# Mutational analysis of a minibinder against a Bacterioplanoides arylesterase

A serine, the presumed catalytic nucleophile, distinguishes the site considered here on an arylesterase from unclassified Bacterioplanoides. The binder is a 78-residue miniprotein. All structures, and all judgments of how mutations affect binding, are computed rather than measured.

Target sequence: MLNLAVFASSSRAEPTIVVVGDSISAGFGVPLQQGWLHLLEQRLQQQVPELKVVNAGVSGDTTSGGANRLPDLIETYSPELVVIELGGNDGLRGTPVKLIQRNLISMIEAAQNSGADVLLVGMQIPPNYGQRYAESLSQLYPTLAQQYNTMLLPFERLATISTAPGMMQDDGIHPSAAAQPLLADVLAQPIEDWLTSRSN

Starting binder: SQAEENRRRFRAAAQEILENAKGGDTGWAERFKAVVRSLGTKEEGKLFRRLFVEVIKEIFADDPEAQKTFTFFLWNLF

Predicted complex (target, then binder):
Amino acid sequence: MLNLAVFASSSRAEPTIVVVGDSISAGFGVPLQQGWLHLLEQRLQQQVPELKVVNAGVSGDTTSGGANRLPDLIETYSPELVVIELGGNDGLRGTPVKLIQRNLISMIEAAQNSGADVLLVGMQIPPNYGQRYAESLSQLYPTLAQQYNTMLLPFERLATISTAPGMMQDDGIHPSAAAQPLLADVLAQPIEDWLTSRSN
Amino acid sequence: SQAEENRRRFRAAAQEILENAKGGDTGWAERFKAVVRSLGTKEEGKLFRRLFVEVIKEIFADDPEAQKTFTFFLWNLF
């Protein structure tokens, strides 16, 4: 049989996934081996042993911060998938939704123009910020996912974890060690589907 | 006791912050941070944060979406 088929398979580059996010992605206060992006990498490596997950989370970051950083991350890591987990801090600050939209579009376009796929992580804010603002922000993510043909992780999948007992660190602010595998599982589902579709 | 008085005081502060937020105050995150910064020990800060989550569940008992969004935003405050 032809040697070309064997060597072509062995020369294929393994995917790199870049996660550009805020405090949730950064994993503050949790040992590296217990962080959910590390657990996610381990799970995905069961399918693709050479797969790499780059944690580009920065505590407190905004969509503007992410948009400024992402081009260099793409150049450095040449990712096949970019996960965007930003917008919560924008919402806390009352940043105009059109500015958030501009920044998200900038990141989506930078990733897609480089040949990467995008997973967009949804965001909602408490209703006390005003009904119009909250609805506009929450609808931005599914709207952009449809418009740019990105994957979408709905906010509800993350938020439900935060309400379970024991899911906060003693500081009352950061996800506990117990929350880390649950966060990893929630993100793993769409990425495993992406890995399967990318192979076909 | 002094410990019980501190617990009562911290719960009252959390309740004031969250009742105002329920009434439309968008400054709840900064007020929460201000209380945490004003506390003299790390243990008092941890106690206040635990009481804050308890009060979220009490004030928004009929509103599971508000419980989820307020609790999730504690993950994003810092």

Each round mutates the best binder so far, called the baseline, and compares the variant with it.

## Round 1. Gln67Pro and Leu74Ala

Gln67Pro and Leu74Ala both alter helix 4 of the starting binder, which cannot be placed reliably on the target. The double variant is predicted to lose affinity and is dropped. It has no reliable placement either, so contacts cannot explain the result.

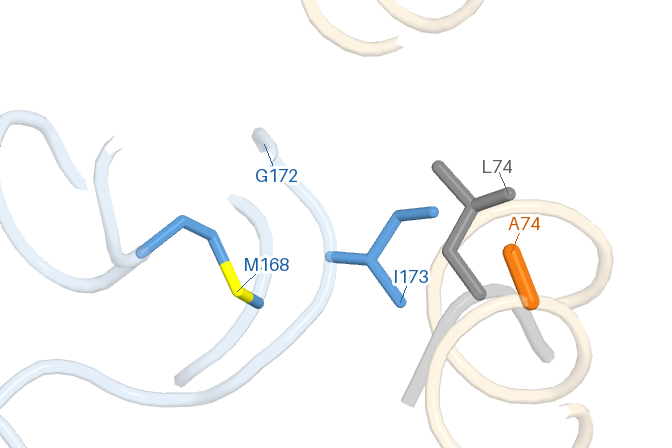
Leu74Ala is shown with the old side chain in gray, the new one in orange and target Met168, Gly172 and Ile173 in blue. In every panel, a dashed line is a polar contact in that particular model; the text goes by what most predictions agree on, which may be fewer bonds.

## Round 2. Glu65Arg

Glu65Arg reverses the charge of a helix 4 residue with no assignable contacts. The mutation strengthens predicted binding and enters the baseline. The binder now adopts a defined pose, in which Arg65 hydrogen-bonds to target Gln124 and forms a salt bridge with target Glu135. The long, positive side chain plausibly anchors the helix where glutamate would be repelled.

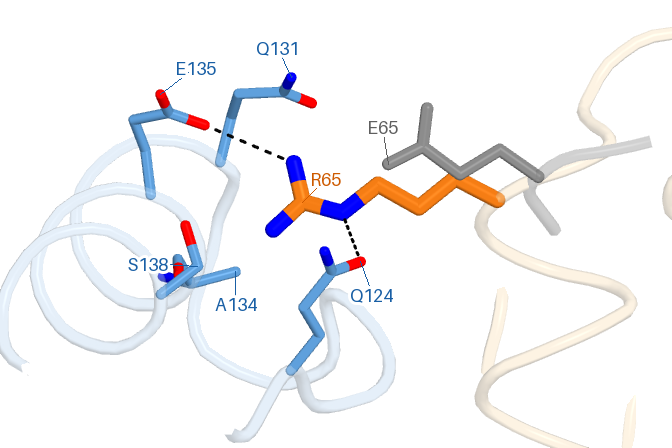
Glu65Arg is shown with target Gln124, Gln131 and Glu135.

## Round 3. Thr71Asn

Thr71Asn replaces a helix 4 threonine that rests against target Thr163. There is reason to expect weaker binding, and Thr71 stays. The variant has no dependable pose, perhaps because a polar amide cannot replace the packing of threonine's methyl group.

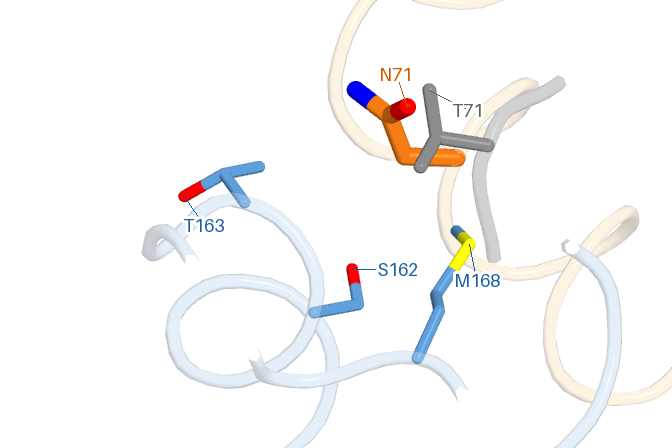
Thr71Asn is shown with target Ser162, Thr163 and Met168.

## Round 4. Lys46Arg

Lys46Arg exchanges a helix 3 lysine that lies against target Asp170. The variant keeps about the same computed affinity and is not adopted. Arg46 contacts target Asp171 instead, suggesting that either positive side chain suits this acidic loop.

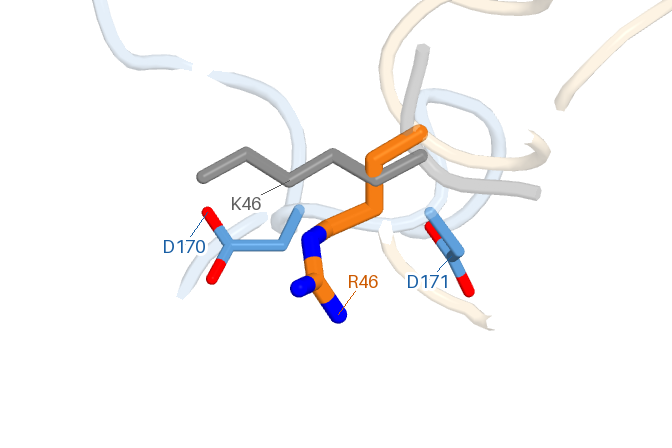
Lys46Arg is shown with target Asp170 and Asp171.

## Round 5. Phe78Asn

Phe78Asn changes the binder's last residue, which follows helix 4 and touches target Ile173. The mutation leaves modelled binding much as it is, and the baseline stands. Asn78 hydrogen-bonds to target Ser23 and His174 and contacts Phe28, while binder Val53 reaches target Gly172. These gains may only offset the lost hydrophobic contact and the cost of desolvating an amide.

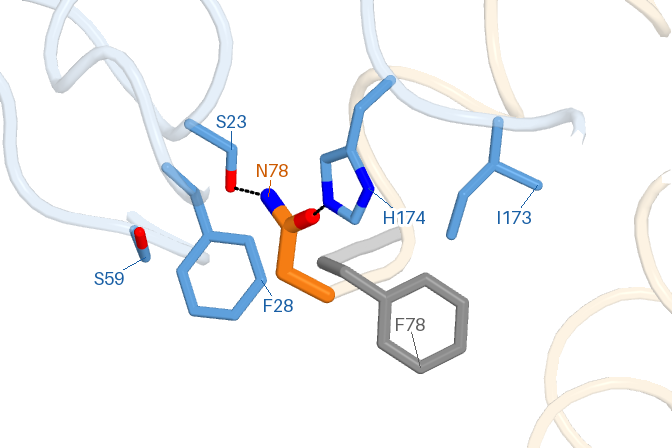
Phe78Asn is shown with target Ser23, Phe28, Ile173 and His174.

## Round 6. Arg65Glu and Thr69Ile

Arg65Glu removes the partner of target Gln124 and Glu135, and Thr69Ile replaces a helix 4 residue nestled among target Gln124, Ile125, Pro126 and Phe155. The pair is expected to weaken binding and is discarded. The defined pose disappears, which is consistent with undoing round 2, although neither mutation is tested alone here.

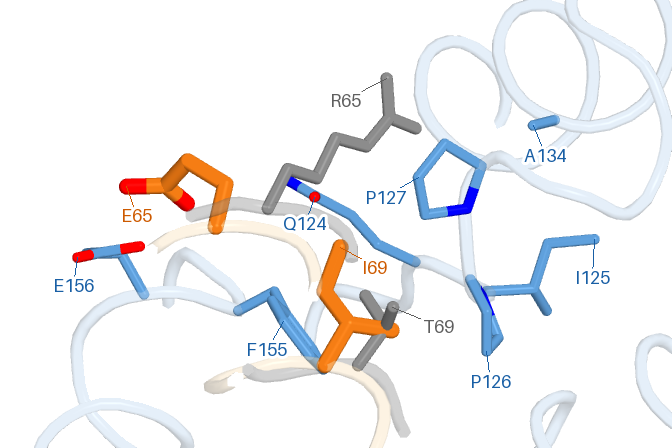
Arg65Glu and Thr69Ile are shown with target Gln124, Ile125, Pro126 and Phe155.

## Round 7. Phe72Asn

Phe72Asn removes a helix 4 ring that lies against target Phe155 and Ala159. The variant suffers a large predicted loss of affinity, so Phe72 remains. No reliable pose is found, probably because a small polar group covers this hydrophobic patch poorly.

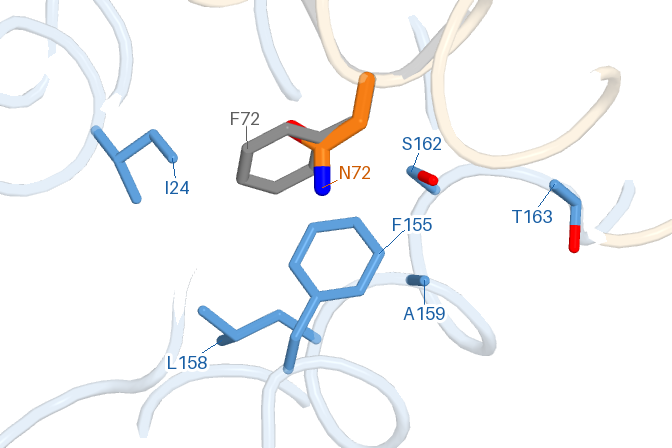
Phe72Asn is shown with target Ile24, Phe155 and Ala159.

## Round 8. Phe73Leu

Phe73Leu shrinks a helix 4 residue that touches target Gly88, Leu92 and the loop from Met123 to Pro126. The mutation leaves predicted binding essentially unchanged and is not kept. Leu73 still meets target Leu92, Ile125 and Pro126, so this hydrophobic subset appears sufficient.

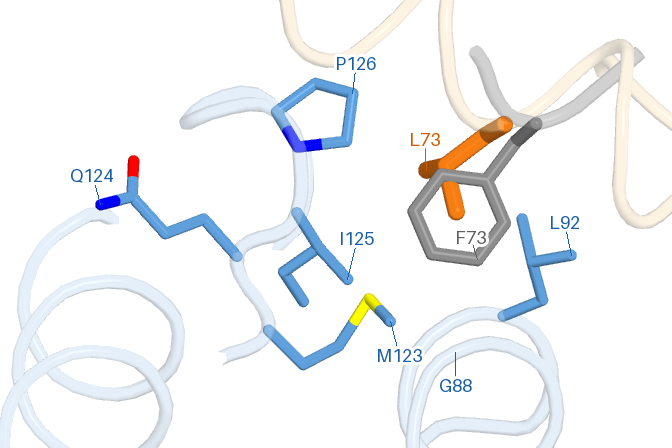
Phe73Leu is shown with target Leu92, Ile125 and Pro126.

## Round 9. Phe72Leu

Phe72Leu puts an aliphatic side chain in place of the ring facing target Phe155 and Ala159. Weaker binding is expected, and the baseline is retained. The pose again becomes uncertain. The penalty is milder than with asparagine, suggesting that hydrophobicity helps but that the ring's size or shape also matters.

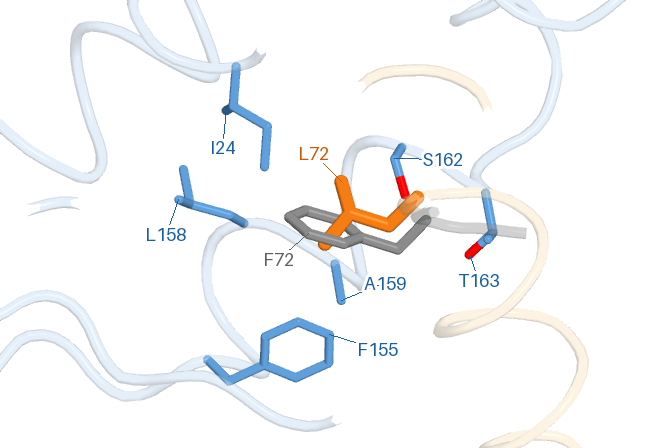
Phe72Leu is shown with target Ile24, Phe155 and Ala159.

## Round 10. Lys68Leu and Asn76Leu

Lys68Leu and Asn76Leu replace two polar residues of helix 4. Lys68 forms a salt bridge with target Glu156 and a hydrogen bond with Thr160, whereas Asn76 only grazes target Asp22, Ser23, Ile24, Gly88 and Asn89. The double variant gains predicted affinity and becomes the baseline.

Leu68 lies against target Phe155, Ala159 and Thr160, and Leu76 against target Asp22, Ile24 and Gly88. Burial of nonpolar surface probably outweighs the lost polar bonds, but the credit cannot be divided between the mutations.

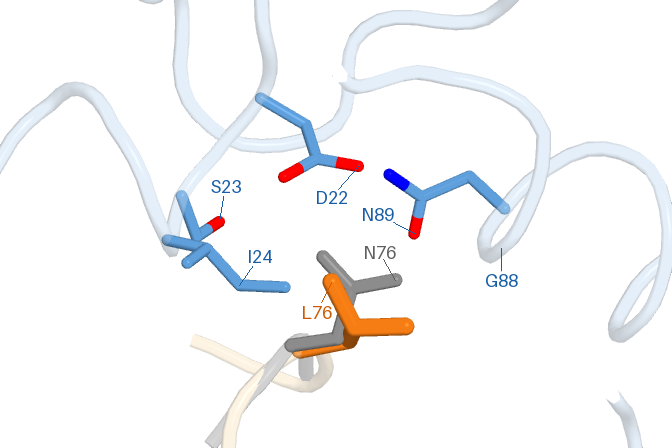
Asn76Leu is shown with target Asp22, Ile24 and Gly88.

## Round 11. Leu76Met

Leu76Met varies the new leucine beside target Asp22, Ile24 and Gly88. The mutation leaves computed binding about level, and Leu76 stays. Methionine touches the same residues, so the pocket seems to accept either of these similarly sized nonpolar side chains.

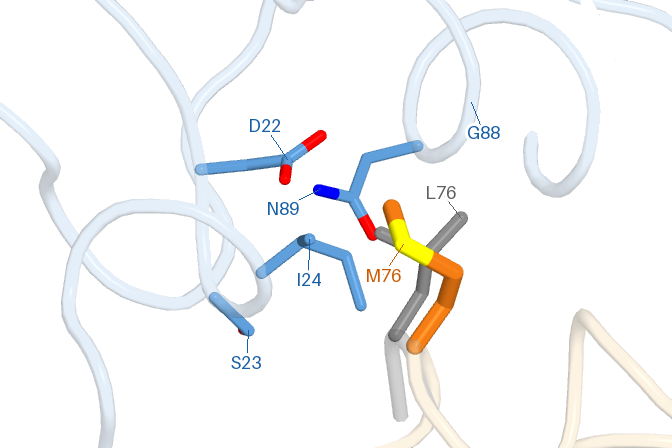
Leu76Met is shown with target Asp22, Ile24 and Gly88.

## Round 12. Arg65Glu and Phe73Asn

Arg65Glu replaces an arginine that now only hydrogen-bonds to target Gln124, and Phe73Asn removes the ring between target Leu92 and the loop around Ile125. There is reason to expect neither stronger nor weaker binding, and the pair is not adopted.

Glu65 merely brushes Gln124, while Asn73 contacts target Leu92, Ile125 and Pro126 and hydrogen-bonds to the Gln124 backbone. Binder Trp28, Phe72 and Leu76 gain contacts, and Ala66 leaves target Pro127. The mutations may offset each other, or the added leucines may have made Arg65 less important.

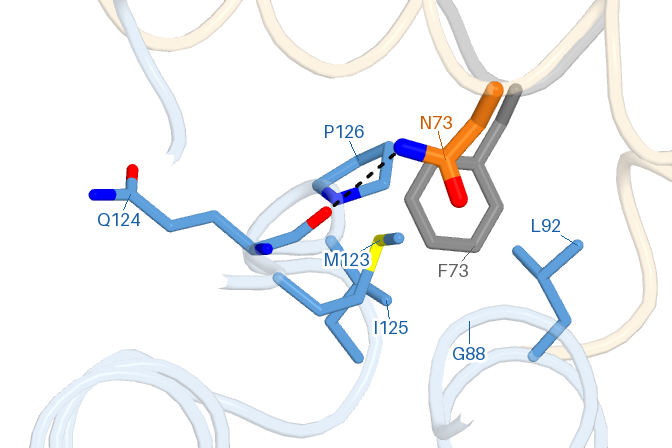
Phe73Asn is shown with target Leu92, Gln124, Ile125 and Pro126.

## Round 13. Phe78Ser

Phe78Ser trims the terminal residue, which in this baseline touches target Ile173 and His174. The variant shows a large gain in predicted affinity and is carried forward.

Ser78 stays against His174 and hydrogen-bonds through its backbone to target Ser23. Binder Ala29 and Leu77 now reach target Leu92, and binder Leu68 reaches target Thr163. A very small residue may let the whole binder seat more closely. Polarity alone seems insufficient, since asparagine gives no predicted gain on an earlier baseline.

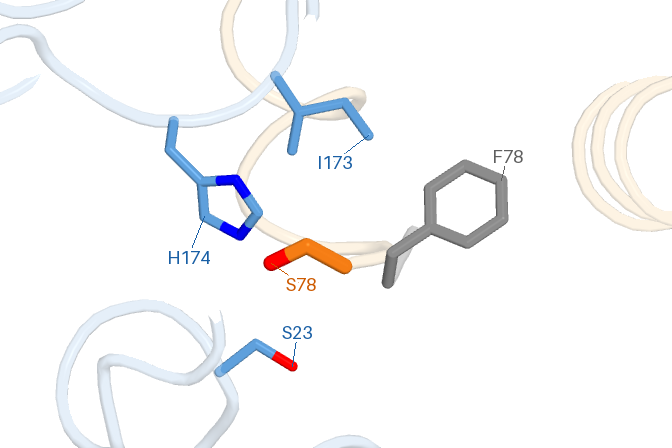
Phe78Ser is shown with target Ser23, Ile173 and His174.

## Round 14. Arg7Glu

Arg7Glu reverses a charge in helix 1, where the arginine makes no lasting contact with the target. The mutation greatly weakens predicted binding and is rejected.

Glu7 makes no lasting contact either, yet the interface shifts. Binder Ala29, Arg50 and Leu68 lose target Leu92, Asp170 and Thr163, respectively, while binder Phe32, Phe72 and Trp75 gain contacts. No local interaction explains this, although altered helix packing or added negative charge against an acidic target could contribute.

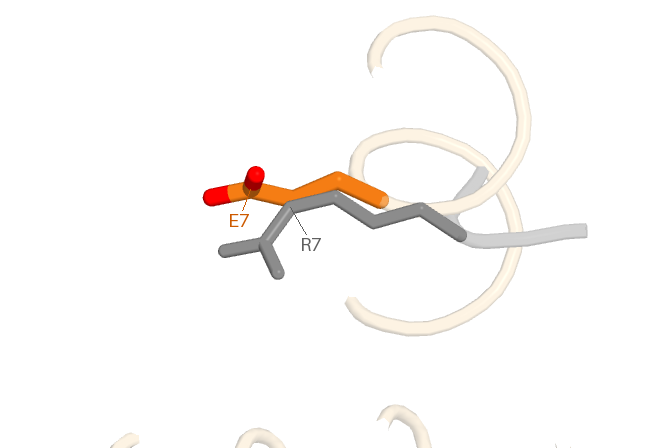
Arg7Glu is shown with no target residue near enough to draw.

## Round 15. Arg65Tyr

Arg65Tyr substitutes an aromatic residue for the arginine bonded to target Gln124. Much weaker binding is expected, and Arg65 remains. Tyr65 contacts target Gln124 and Pro127 and hydrogen-bonds to the Ile125 backbone. Despite some new packing along helix 4, binder Thr26 and Ser78 lose their backbone hydrogen bonds to target Tyr129 and Ser23, and binder Leu68 leaves target Thr163. Accommodating the rigid ring may displace the binder.

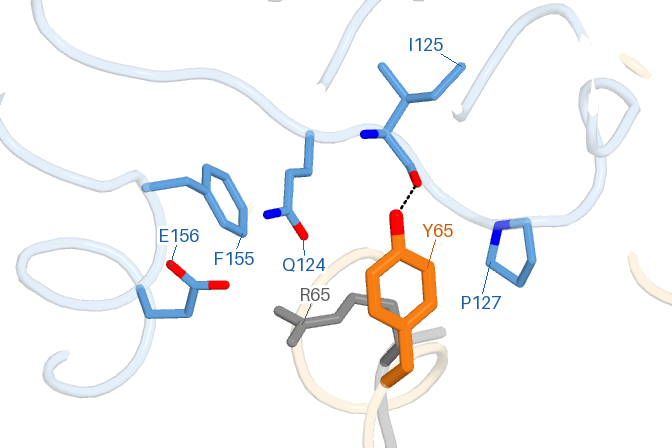
Arg65Tyr is shown with target Gln124, Ile125 and Pro127.

## Round 16. Thr69Ile and Phe70Tyr

Thr69Ile and Phe70Tyr alter helix 4 neighbors that both touch target Pro126, with Thr69 also meeting target Gln124, Ile125 and Phe155. The variant loses computed affinity and is set aside.

Both positions keep their partners, Tyr70 adds a hydrogen bond to target Asn128, and binder Leu76 reaches target Asp22. However, binder Ala66 leaves target Pro127, and Ser78 loses its bond to target Ser23. Added bulk may shift the helix. Thr69Ile also features in round 6 but is never isolated.

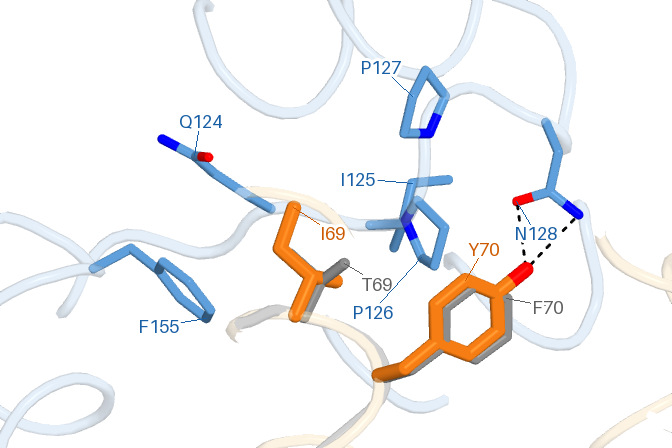
Thr69Ile and Phe70Tyr are shown with target Pro126, Asn128 and Phe155.

## Round 17. Ala66Val and Leu68Phe

Ala66Val and Leu68Phe enlarge two helix 4 residues, the first touching target Pro127 and the second target Phe155, Ala159, Thr160 and Thr163. Together they sharply weaken modelled binding, and neither is kept. The binder can no longer be placed with confidence, possibly because of crowding at either position.

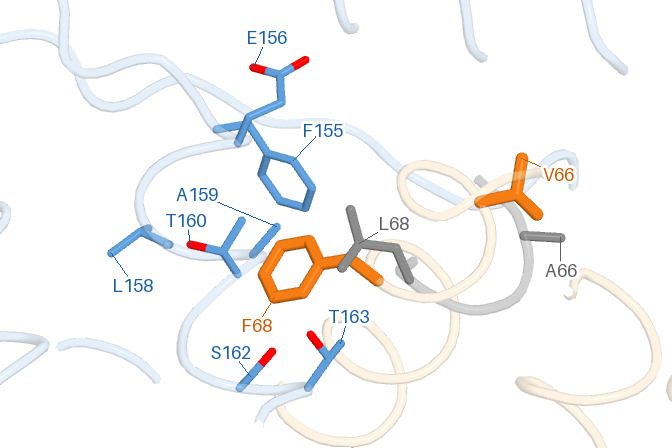
Ala66Val and Leu68Phe are shown with target Phe155, Ala159, Thr160 and Thr163.

## Round 18. Phe73His

Phe73His introduces a polar ring where phenylalanine contacts target Gly88, Leu92 and Met123 through Pro126. There is reason to expect far weaker binding, so Phe73 stays.

His73 retains much of the packing and hydrogen-bonds to the target Gln124 backbone, but binder Ala29, Arg50 and Leu68 lose the same contacts as in round 14. Because asparagine makes a similar bond without a net penalty, albeit alongside Arg65Glu on an earlier baseline, local polarity does not readily explain the result.

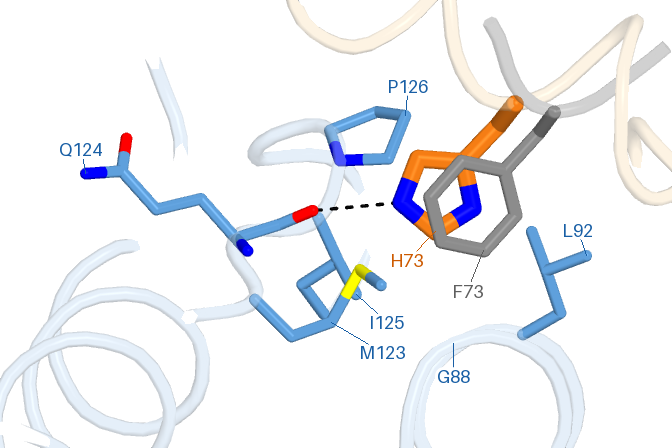
Phe73His is shown with target Gly88, Leu92, Gln124 and Pro126.

## The final design

The best design is that of round 13, which carries Glu65Arg, Lys68Leu, Asn76Leu and Phe78Ser. It is predicted to bind far better than the starting binder, with a confidently modelled interface.

Final binder: SQAEENRRRFRAAAQEILENAKGGDTGWAERFKAVVRSLGTKEEGKLFRRLFVEVIKEIFADDPRAQLTFTFFLWLLS

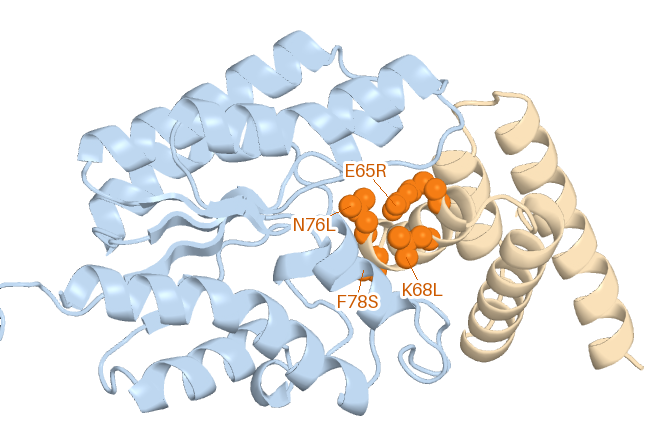
The final complex is shown with the target in pale blue, the binder in pale orange and the mutated side chains as orange spheres.

## What the target wants from a binder

The predictions favor an interface carried by a largely hydrophobic face of helix 4. Binder Leu68 and Phe72 cover target Phe155 and Ala159, with the aromatic ring preferred at 72. Position 73 accepts phenylalanine or leucine against target Leu92, Ile125 and Pro126, and position 76 accepts leucine or methionine beside target Ile24. Binder Trp75, which is never varied, also meets Ile24.

At the edges, the predictions favor arginine at binder position 65 near target Gln124, threonine at 71 against target Thr163, and a small serine at 78 beside target Ser23. Lysine and arginine serve about equally at binder position 46, facing the target's acidic loop.

They disfavor glutamate at binder position 7, tyrosine at 65, asparagine at 71, leucine or asparagine at 72 and histidine at 73, as well as the paired enlargements at 66 and 68 or at 69 and 70. A new local hydrogen bond brings no predicted benefit in these variants when contacts elsewhere, such as those to target Ser23 and Thr163, are lost with it.